Client: The target is the SaV-like protein of an uncultured Caudovirales phage, possibly just one domain of it: MSFFVKKAEPKEIKIPQRIRNLDRASLLQWFDNSIMSLGASFDKWRYHDGPIGEVDDAIIALNNIWEELQGRVDAHN

The starting antibody Fv, numbered sequentially along each chain, is: VH: QVQLQESGPGLVKPSETLSLTCTVSGGSIDIGLHYWTWIRQSPGKGLEWIGHISIEGSTIYNPSLKSRLTISIDTSKTQFSLKLSSVTAADTAIYYCVRMFLSFTKQIWGQGTMVTVSS VL: DIQMTQSPSSLSASVGDRVTITCQASQDGDAALNWYQQKPGKAPKLLIYDTDDENTGVPSRFSGSGSGTDFTFTISSLQPEDIATYFCQHEDLNSMAFGGGTKVEIK

This is the structural model for those sequences.
């Protein structure tokens, strides 16, 4: 995942279709949701025996949405 | 790990309300990246999406069922529910609850529960 | 509403055969097209998502392709454990539509 992984060989990341289809407002809202979900799931995992899979879900969502946001900025050029 | 289990009466009389509950164990119901889904399967019609609910309470319903349908969530019991009013034999099906993820690939399905609508 | 026309409704093939199933969407759109396998007595299992991406742990003999309104699911070499019903699904955040299913049997 690009957010938490050290730089590796260049590789094209496939962004899920349902994320690529979001309008800008929805994409930003889902990014906000991902930030909040990471904090909540990490606290649950760290302090309350919450499943690490929920933390993984938040990290996946963050990376996918961030990649899509970056791609739209580049294409706007 | 996270498991979903459907529960409710297996037999419902015509014109009455079908009511099912999905209990979530081993995980949270209040992560904003998940949405809570009902899907049914009848012998002749295959799979049919019923609707979704988010933790914020936002619902999206299949238009063909919308007028009879309520989906709700109870965070204190870690459950979400389905109510379908005025049932007929056409509502006889296996009902599945499903946790969907925004990135789609990480689905968690319940085992399904058979509901028969009969006199 | 998007409707999915899936064909054939059933097929019978020998072990090792190439099996092809098709779905046609009623409208061209950017929504995702997915494929599921369902064995008797079990919930459906996602095999292929976003037209051509294999889900984790899915054998390489399963593949998907297509664009626009026309989509294809292929089993390159049918195995006995592939006896199941297969469904296509067109989806976005607001709706899901499933194909009618294809029952695959061994001759």
């Amino acid at each position: 995942m690009s957010f938490f992984v050290k730089k590796a060989e260049p590789k094209e990341i496939k962004i899920p279709q349902r994320i690529r289809n979001l309008d800008r407002a929805s994409l930003l809202q889902w990014f906000d949701n991902s930030i909040m979900s990471l904090g909540a799931s990490f606290d649950k995992w760290r302090y309350h025996d919450g499943p690490i899979g929920e933390v993984d879900d938040a990290i996946i969502a963050l990376n996918n949405i961030w990649e899509e946001l970056q791609g739209r900025v580049d294409a706007h050029n | 790990q996270v498991q979903l289990q459907e529960s409710g009466p297996g037999l419902v009389k015509p014109s009455e309300t079908l009511s099912l509950t999905c209990t979530v164990s081993g995980g949270s119901i209040d992560i904003g990246l998940h949405y809570w889904t009902w899907i049914r399967q009848s012998p002749g019609k295959g799979l049919e999406w019923i609707g979704h609910i988010s933790i914020e309470g936002s619902t999206i319903y299949n238009p063909s069922l919308k007028s009879r349908l309520t989906i709700s969530i109870d965070t204190s019991k870690t459950q979400f529910s389905l109510k379908l009013s005025s049932v007929t034999a056409a509502d006889t099906a296996i009902y599945y609850c499903v946790r969907m993820f925004l990135s789609f690939t990480k689905q968690i399905w319940g085992q399904g529960t058979m509901v028969t609508v009969s006199s | 509403d998007i409707q999915m026309t899936q064909s054939p409704s059933s097929l019978s093939a020998s072990v090792g055969d190439r099996v092809t199933i098709t779905c046609q969407a009623s409208q061209d759109g950017d929504a995702a097209l997915n494929w599921y396998q369902q064995k008797p007595g079990k919930a459906p299992k996602l095999l292929i998502y976003d037209t051509d991406d294999e889900n984790t742990g899915v054998p390489s003999r399963f593949s998907g392709s297509g664009s626009g309104t026309d989509f294809t699911f292929t089993i390159s070499s049918l195995q006995p454990e592939d006896i199941a019903t297969y469904f296509c699904q067109h989806e976005d955040l607001n709706s899901m539509a499933f194909g009618g299913g294809t029952k695959v049997e061994i001759k």

Consultant: All structures and shifts in binding discussed here are computed predictions, unconfirmed by measurement.

Client: For the first round, is heavy G32Q/F101S better, worse or a tie?

Consultant: Far worse, by prediction. In the start, heavy Gly32 in CDR-H1 makes a backbone hydrogen bond to target Ser37, and heavy Phe101 in CDR-H3 packs against target Asp57, Ile60 and Ala61. The variant has no reliable pose, so crowding by glutamine and loss of the ring are only possible causes. The start remains the baseline.

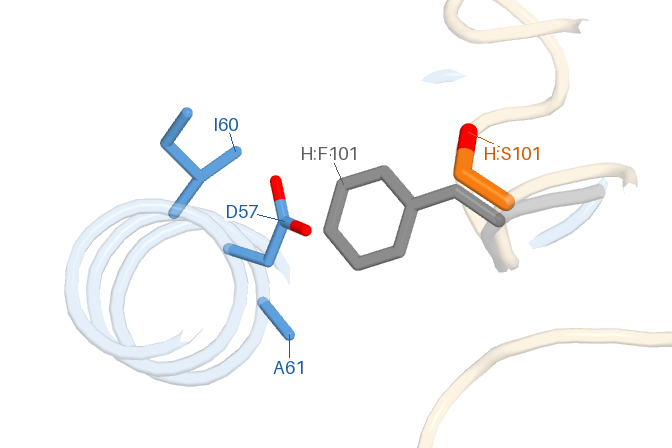
Heavy F101S beside target Asp57, Ile60 and Ala61, with the old side chain gray, the new one orange and target residues blue. Each close-up shows one of several predicted models, with close polar atoms joined by dashes; some don't hold up in repeat predictions, and the text doesn't count them.

Client: Would heavy L102I/S103A be preferred over the baseline?

Consultant: Yes, it is predicted to bind better, and both changes carry forward. In CDR-H3, heavy Leu102 lies against target Ile19 and Trp30; isoleucine contacts Trp30, Ala61 and Ile65, and its backbone bonds to target Arg18. Heavy Ser103 only grazes the target, whereas alanine packs against its Pro16 and Ile19. A branched residue followed by a small nonpolar one may suit this hydrophobic patch, though their contributions can't be separated.

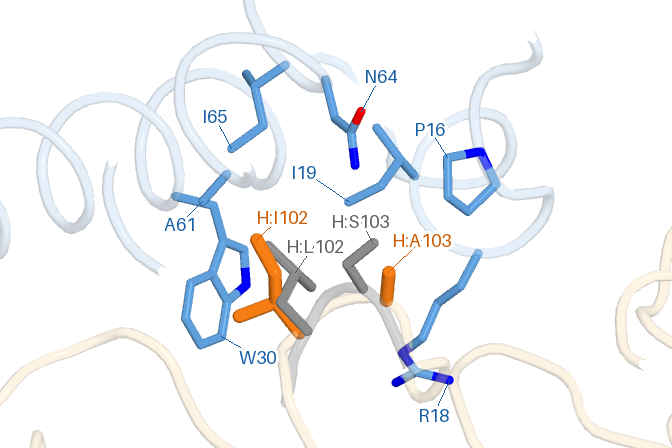
Heavy L102I/S103A among target residues including Pro16, Ile19, Trp30 and Ile65.

Client: Which binds more strongly, the baseline or heavy Y35E with light D53E?

Consultant: Neither; they look equivalent in the model. Heavy position 35 trades a hydrogen bond to target Trp30 for a salt bridge with target Arg18. Light Glu53 keeps the aspartate's bridge to target Lys14, but light Asp52 loses its own. Gains and losses may cancel, and the baseline stays.

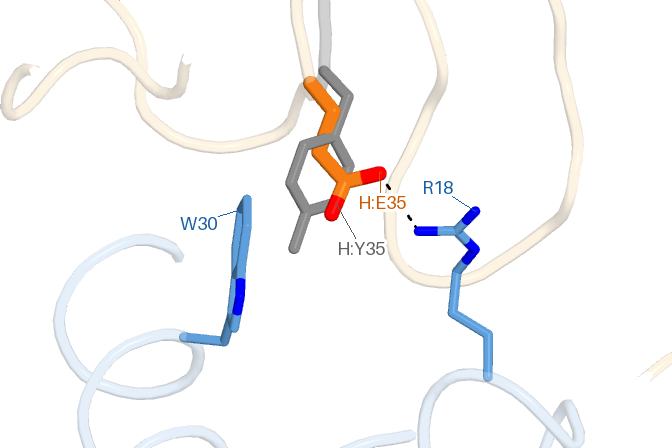
Heavy Y35E with target Arg18 and Trp30.

Client: What affinity shift is expected from heavy G26T/I102V with light L93A?

Consultant: None to speak of. Heavy position 26 hardly engages the target either way. Heavy Val102 keeps target Trp30 but lets go of Ala61 and Ile65. Light Ala93 replaces leucine's packing on target Arg18, Asn21 and Leu22 with a backbone bond to Arg18. Some trimming seems tolerated, but none is kept.

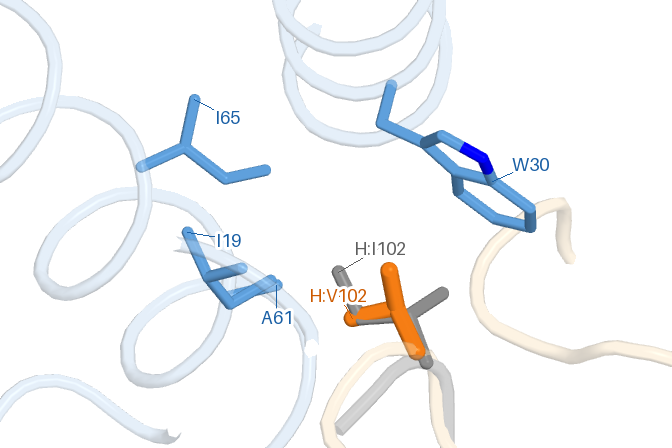
Heavy I102V with target Ile19, Trp30, Ala61 and Ile65.

Client: How would you tag heavy I102V/F104Y?

Consultant: A predicted tie. Heavy Val102 again holds target Trp30, suggesting that isoleucine's extra reach is dispensable. Heavy Phe104 rests against target Arg18, while tyrosine rests against target Pro16 and bonds to Arg18 through its backbone. The baseline stands.

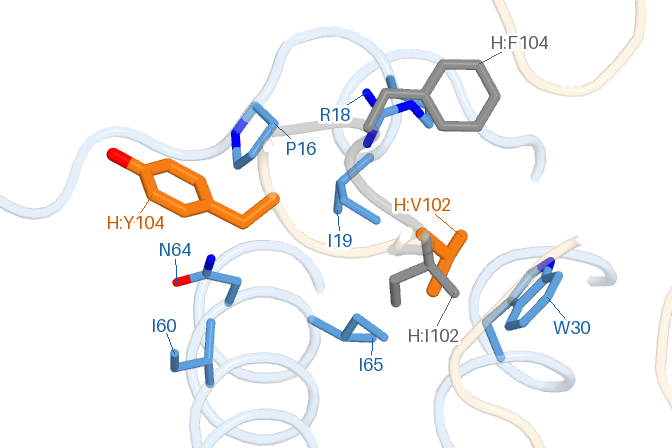
Heavy I102V/F104Y among target residues including Pro16, Arg18 and Trp30.

Client: Would heavy I31N/E56G engage the target better?

Consultant: No, neither design is predicted to have the edge. Heavy position 31 exchanges packing on target Glu54 for a hydrogen bond to target Ser37, and heavy Gly56 forfeits glutamate's bond to target Asn33. Heavy Ser28 also releases Glu54, while heavy Gly32 switches from Ser37 to Asn33. CDR-H1 seems to rearrange without net gain, so nothing is adopted.

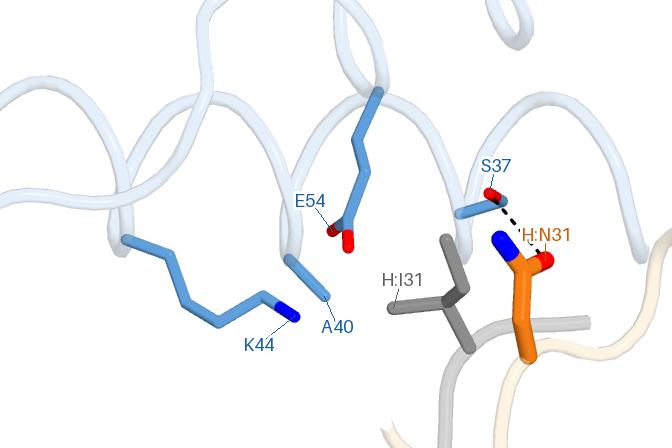
Heavy I31N with target Ser37, Ala40, Lys44 and Glu54.

Client: Rank heavy G32S/F104T against the baseline.

Consultant: They are modelled as level. Heavy Ser32 keeps glycine's backbone bond to target Ser37 and adds hydrogen bonding to Ser37 and the backbone of target Asn33, so a small side chain apparently fits. Heavy Thr104 swaps the ring's packing on target Arg18 for a backbone bond to it. We keep the baseline.

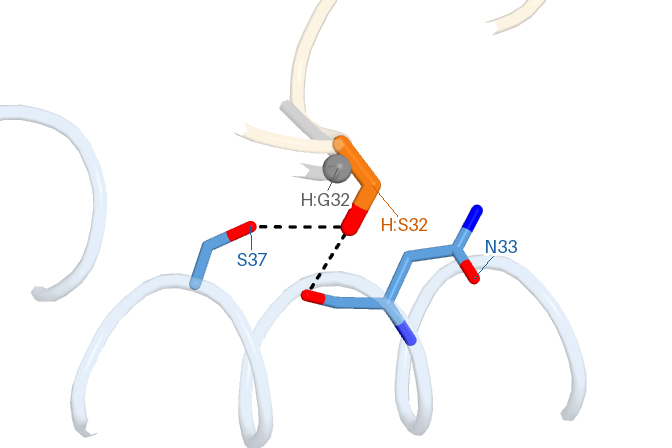
Heavy G32S with target Asn33 and Ser37.

Client: What should heavy F104T with light D53N do to affinity?

Consultant: An increase is predicted, making this the new baseline. Heavy Thr104 again trades packing on target Arg18 for a backbone bond, and heavy Tyr35 and the heavy Phe101 backbone bond to that arginine too. Light Asn53 in CDR-L2 stays against target Lys14 without the salt bridge. Since F104T only ties alongside heavy G32S, the neutral asparagine may help, perhaps by thinning an acidic cluster, but no variant isolates it.

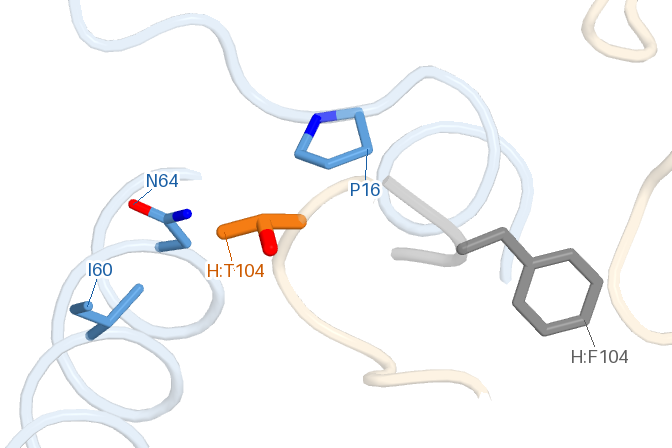
Heavy F104T with target Pro16, Ile60 and Asn64, the old binder overlaid on the new pose.

Client: Heavy K106T with light D30H: better, worse or tie?

Consultant: A computed tie, leaving the baseline in place. Heavy Thr106 loses lysine's salt bridge to target Asp57. Light His30 keeps a backbone bond to target Gln17 but drops the one to Asn21. Heavy Arg99 also pairs with Asp57, which may make the lysine expendable.

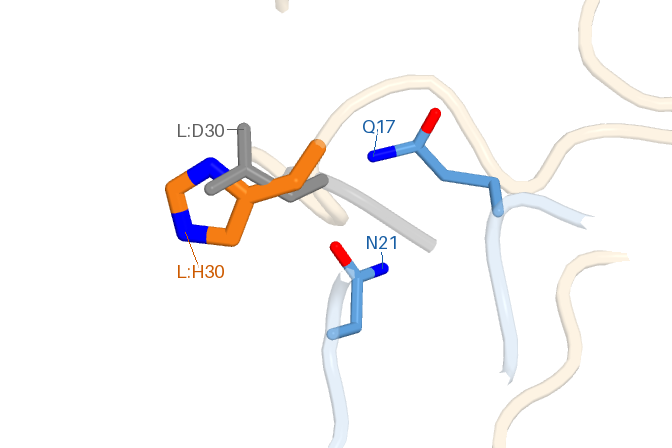
Light D30H with target Gln17 and Asn21.

Client: Would you prefer heavy H34Y with light G29T/D30Y?

Consultant: Yes, predicted binding improves, and all three join the baseline. Heavy His34 only brushes target Trp30, whereas tyrosine packs against target Asp57 and hydrogen-bonds to it, a natural pairing of hydroxyl and carboxylate. In CDR-L1, light Thr29 skims target Asn21 where glycine had no stable contact, and light Tyr30 retains the backbone bond to Asn21 but not to Gln17. Heavy Ile31 also settles against target Ala40 and Ser41. Heavy Tyr34 is a plausible contributor, though never tested alone.

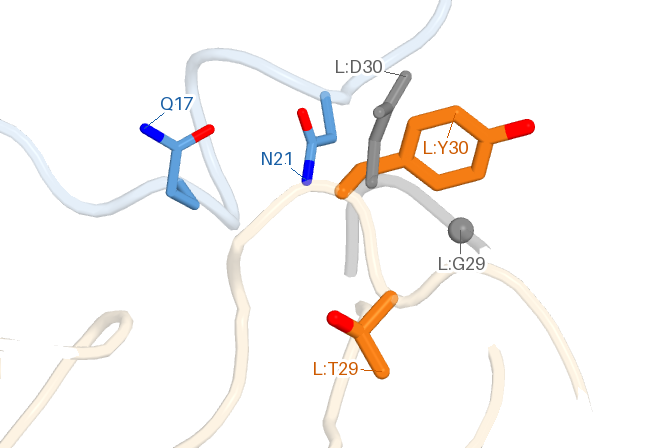
Light G29T/D30Y with target Gln17 and Asn21.

Client: Which is stronger, heavy E56Y/A103M with light E54Q, or the baseline?

Consultant: The baseline, by prediction, so it stays. Heavy Tyr56 gains packing on target Asn33 and Met36, and light position 54 remains out of contact. Heavy Ala103 sits against target Ile60 and Ala61, while methionine reaches Ile19, Trp30, Ala61 and Ile65. Meanwhile heavy Tyr35 loses target Arg18, and light Tyr30 loses target Asn21. The added bulk may disturb those contacts, though either heavy change could be responsible.

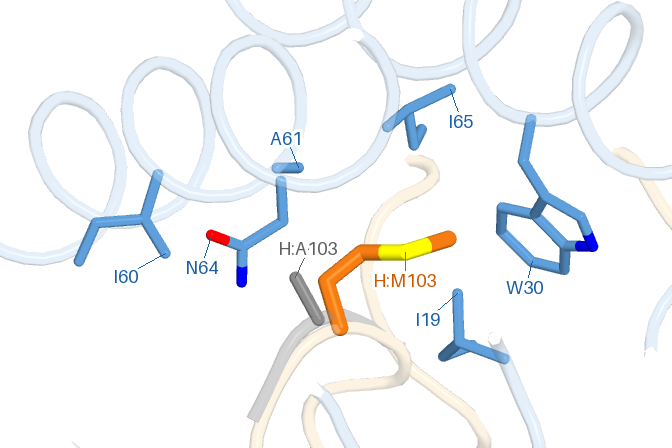
Heavy A103M among target residues including Ile19, Trp30, Ala61 and Ile65.

Client: What is the expected effect of heavy E56G with light Y30N/A31G?

Consultant: Essentially none on affinity, so these are dropped. Heavy Glu56 has only a glancing contact with target Asn33 to lose. Light Asn30 bonds through its backbone to target Gln17 as well as Asn21, while light Gly31 loses alanine's packing on Gln17. Light position 30 seems to work mainly through its backbone.

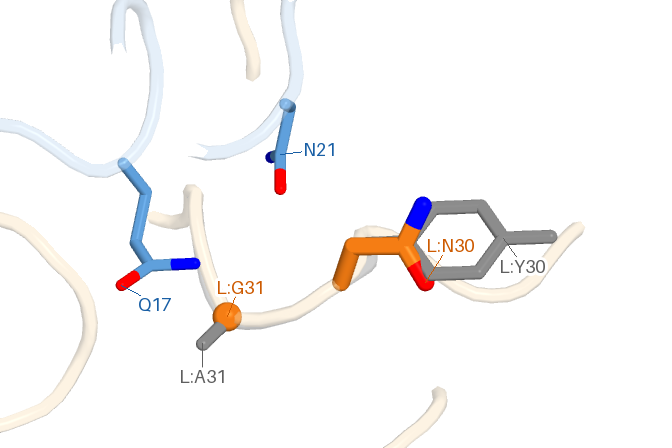
Light Y30N/A31G with target Gln17 and Asn21.

Client: Which tag does light D50E/N55F get?

Consultant: Tie, as computed, and the baseline holds. Light Glu50 reproduces aspartate's packing on target Pro16 and Gln17 and its bond to the Gln17 backbone, so either acid seems to serve. Light Asn55 only skirts target Ile13, and phenylalanine finds no lasting partner.

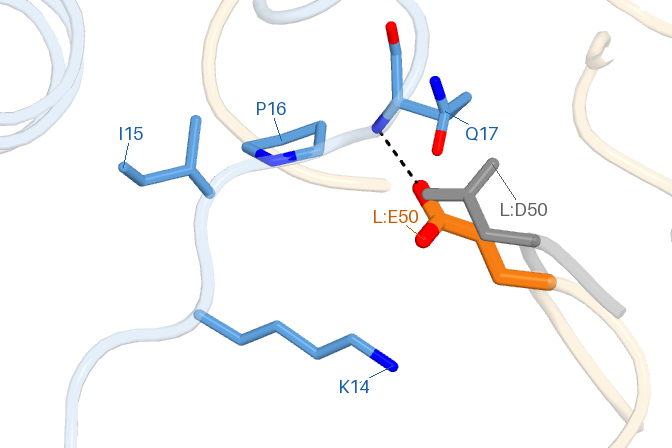
Light D50E with target Lys14, Ile15, Pro16 and Gln17.

Client: Is heavy T105I with light A31S preferable?

Consultant: No, predicted binding is about equal, and neither change is kept. Heavy position 105 stays marginal, brushing target Ile13 as threonine and target Arg18 as isoleucine. Light Ser31 packs against target Gln17 just as alanine does.

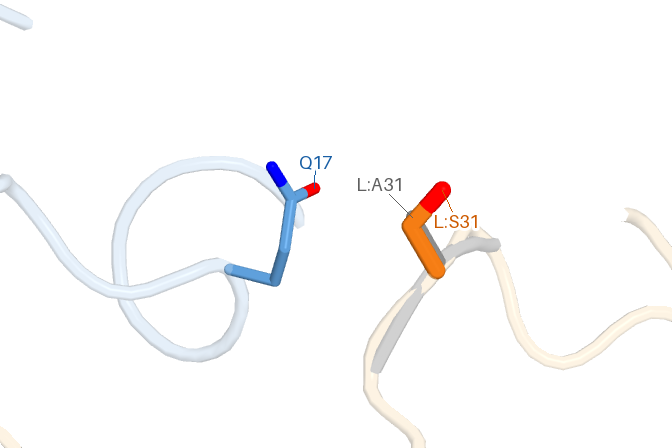
Light A31S with target Gln17.

Client: How does heavy E56T with light E54W rank?

Consultant: Even with the baseline in the model, so the baseline remains. Heavy Thr56 turns a faint contact with target Asn33 into a hydrogen bond, probably too peripheral to matter. Light position 54 has no steady contact as either residue.

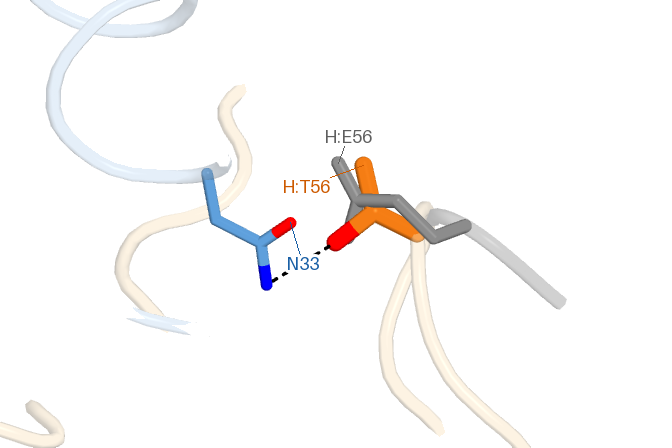
Heavy E56T with target Asn33.

Client: What affinity shift do you expect for heavy G32A/F101S?

Consultant: A predicted decrease. Heavy Ala32 keeps the backbone bond to target Ser37 and adds packing on Asn33. Heavy Ser101 keeps its backbone bond to target Arg18 but loses the ring's packing on target Asp57, Ile60 and Ala61, and heavy Tyr35 loses its bond to Arg18. Both rounds containing F101S fare worse, while serine at heavy 32 appears tolerated, so the missing ring is the likelier cause, though it is never removed alone.

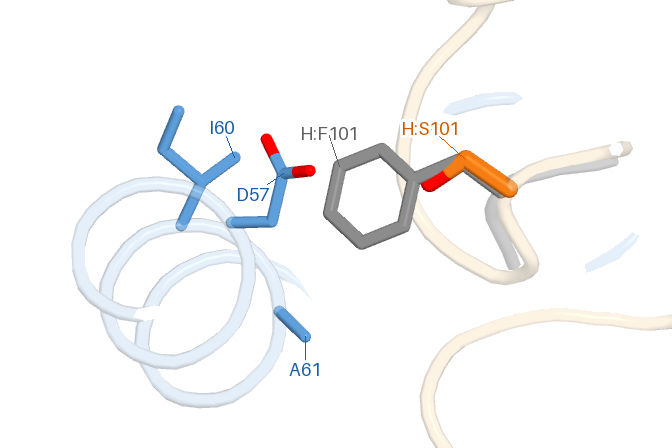
Heavy F101S with target Asp57, Ile60 and Ala61.

Client: Which design is best overall?

Consultant: The baseline from round ten, carrying heavy H34Y/L102I/S103A/F104T and light G29T/D30Y/D53N. It is predicted to bind far better than the start, with a confidently modelled interface.

Its sequence is: VH: QVQLQESGPGLVKPSETLSLTCTVSGGSIDIGLYYWTWIRQSPGKGLEWIGHISIEGSTIYNPSLKSRLTISIDTSKTQFSLKLSSVTAADTAIYYCVRMFIATTKQIWGQGTMVTVSS VL: DIQMTQSPSSLSASVGDRVTITCQASQDTYAALNWYQQKPGKAPKLLIYDTDNENTGVPSRFSGSGSGTDFTFTISSLQPEDIATYFCQHEDLNSMAFGGGTKVEIK

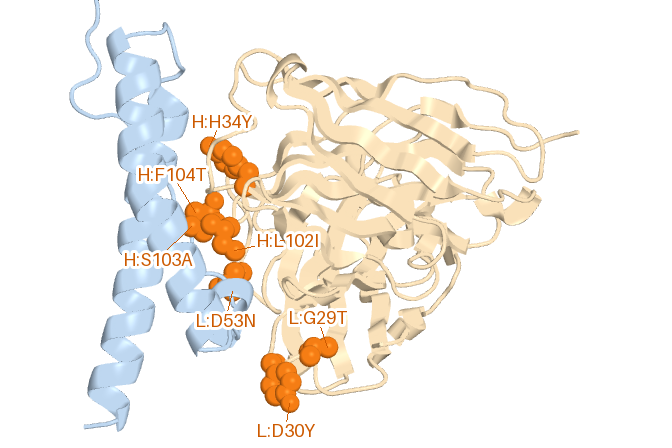
The whole final complex, with the target pale blue, the binder pale orange and side chains that differ from the start as orange spheres.

Client: What does this target want from a binder?

Consultant: The predictions favor a CDR-H3 that covers the target's hydrophobic helical surface: an aromatic ring at heavy 101 against target Ile60 and Ala61, isoleucine or valine at heavy 102 against target Trp30, and a small alanine at heavy 103.

They also favor polar partners around two charged target residues. Arg18 takes backbone bonds from CDR-H3, including heavy Thr104, plus a hydrogen bond from heavy Tyr35 and a salt bridge from light Glu91. Asp57 pairs with heavy Arg99 and Tyr34, with heavy Lys106 apparently optional.

Around that core, the favored design has a small residue at heavy 32 beside target Ser37, heavy Leu33 packed nearby, and heavy Asp30 paired with target Lys44. An acid at light 50 meets the target's Gln17 backbone, and neutral light Asn53 suffices at target Lys14.

The predictions argue against shrinking heavy Phe101 and, less certainly, against long side chains at heavy 32 or 103. They offer little reward for extra contacts at the rim, such as heavy 56.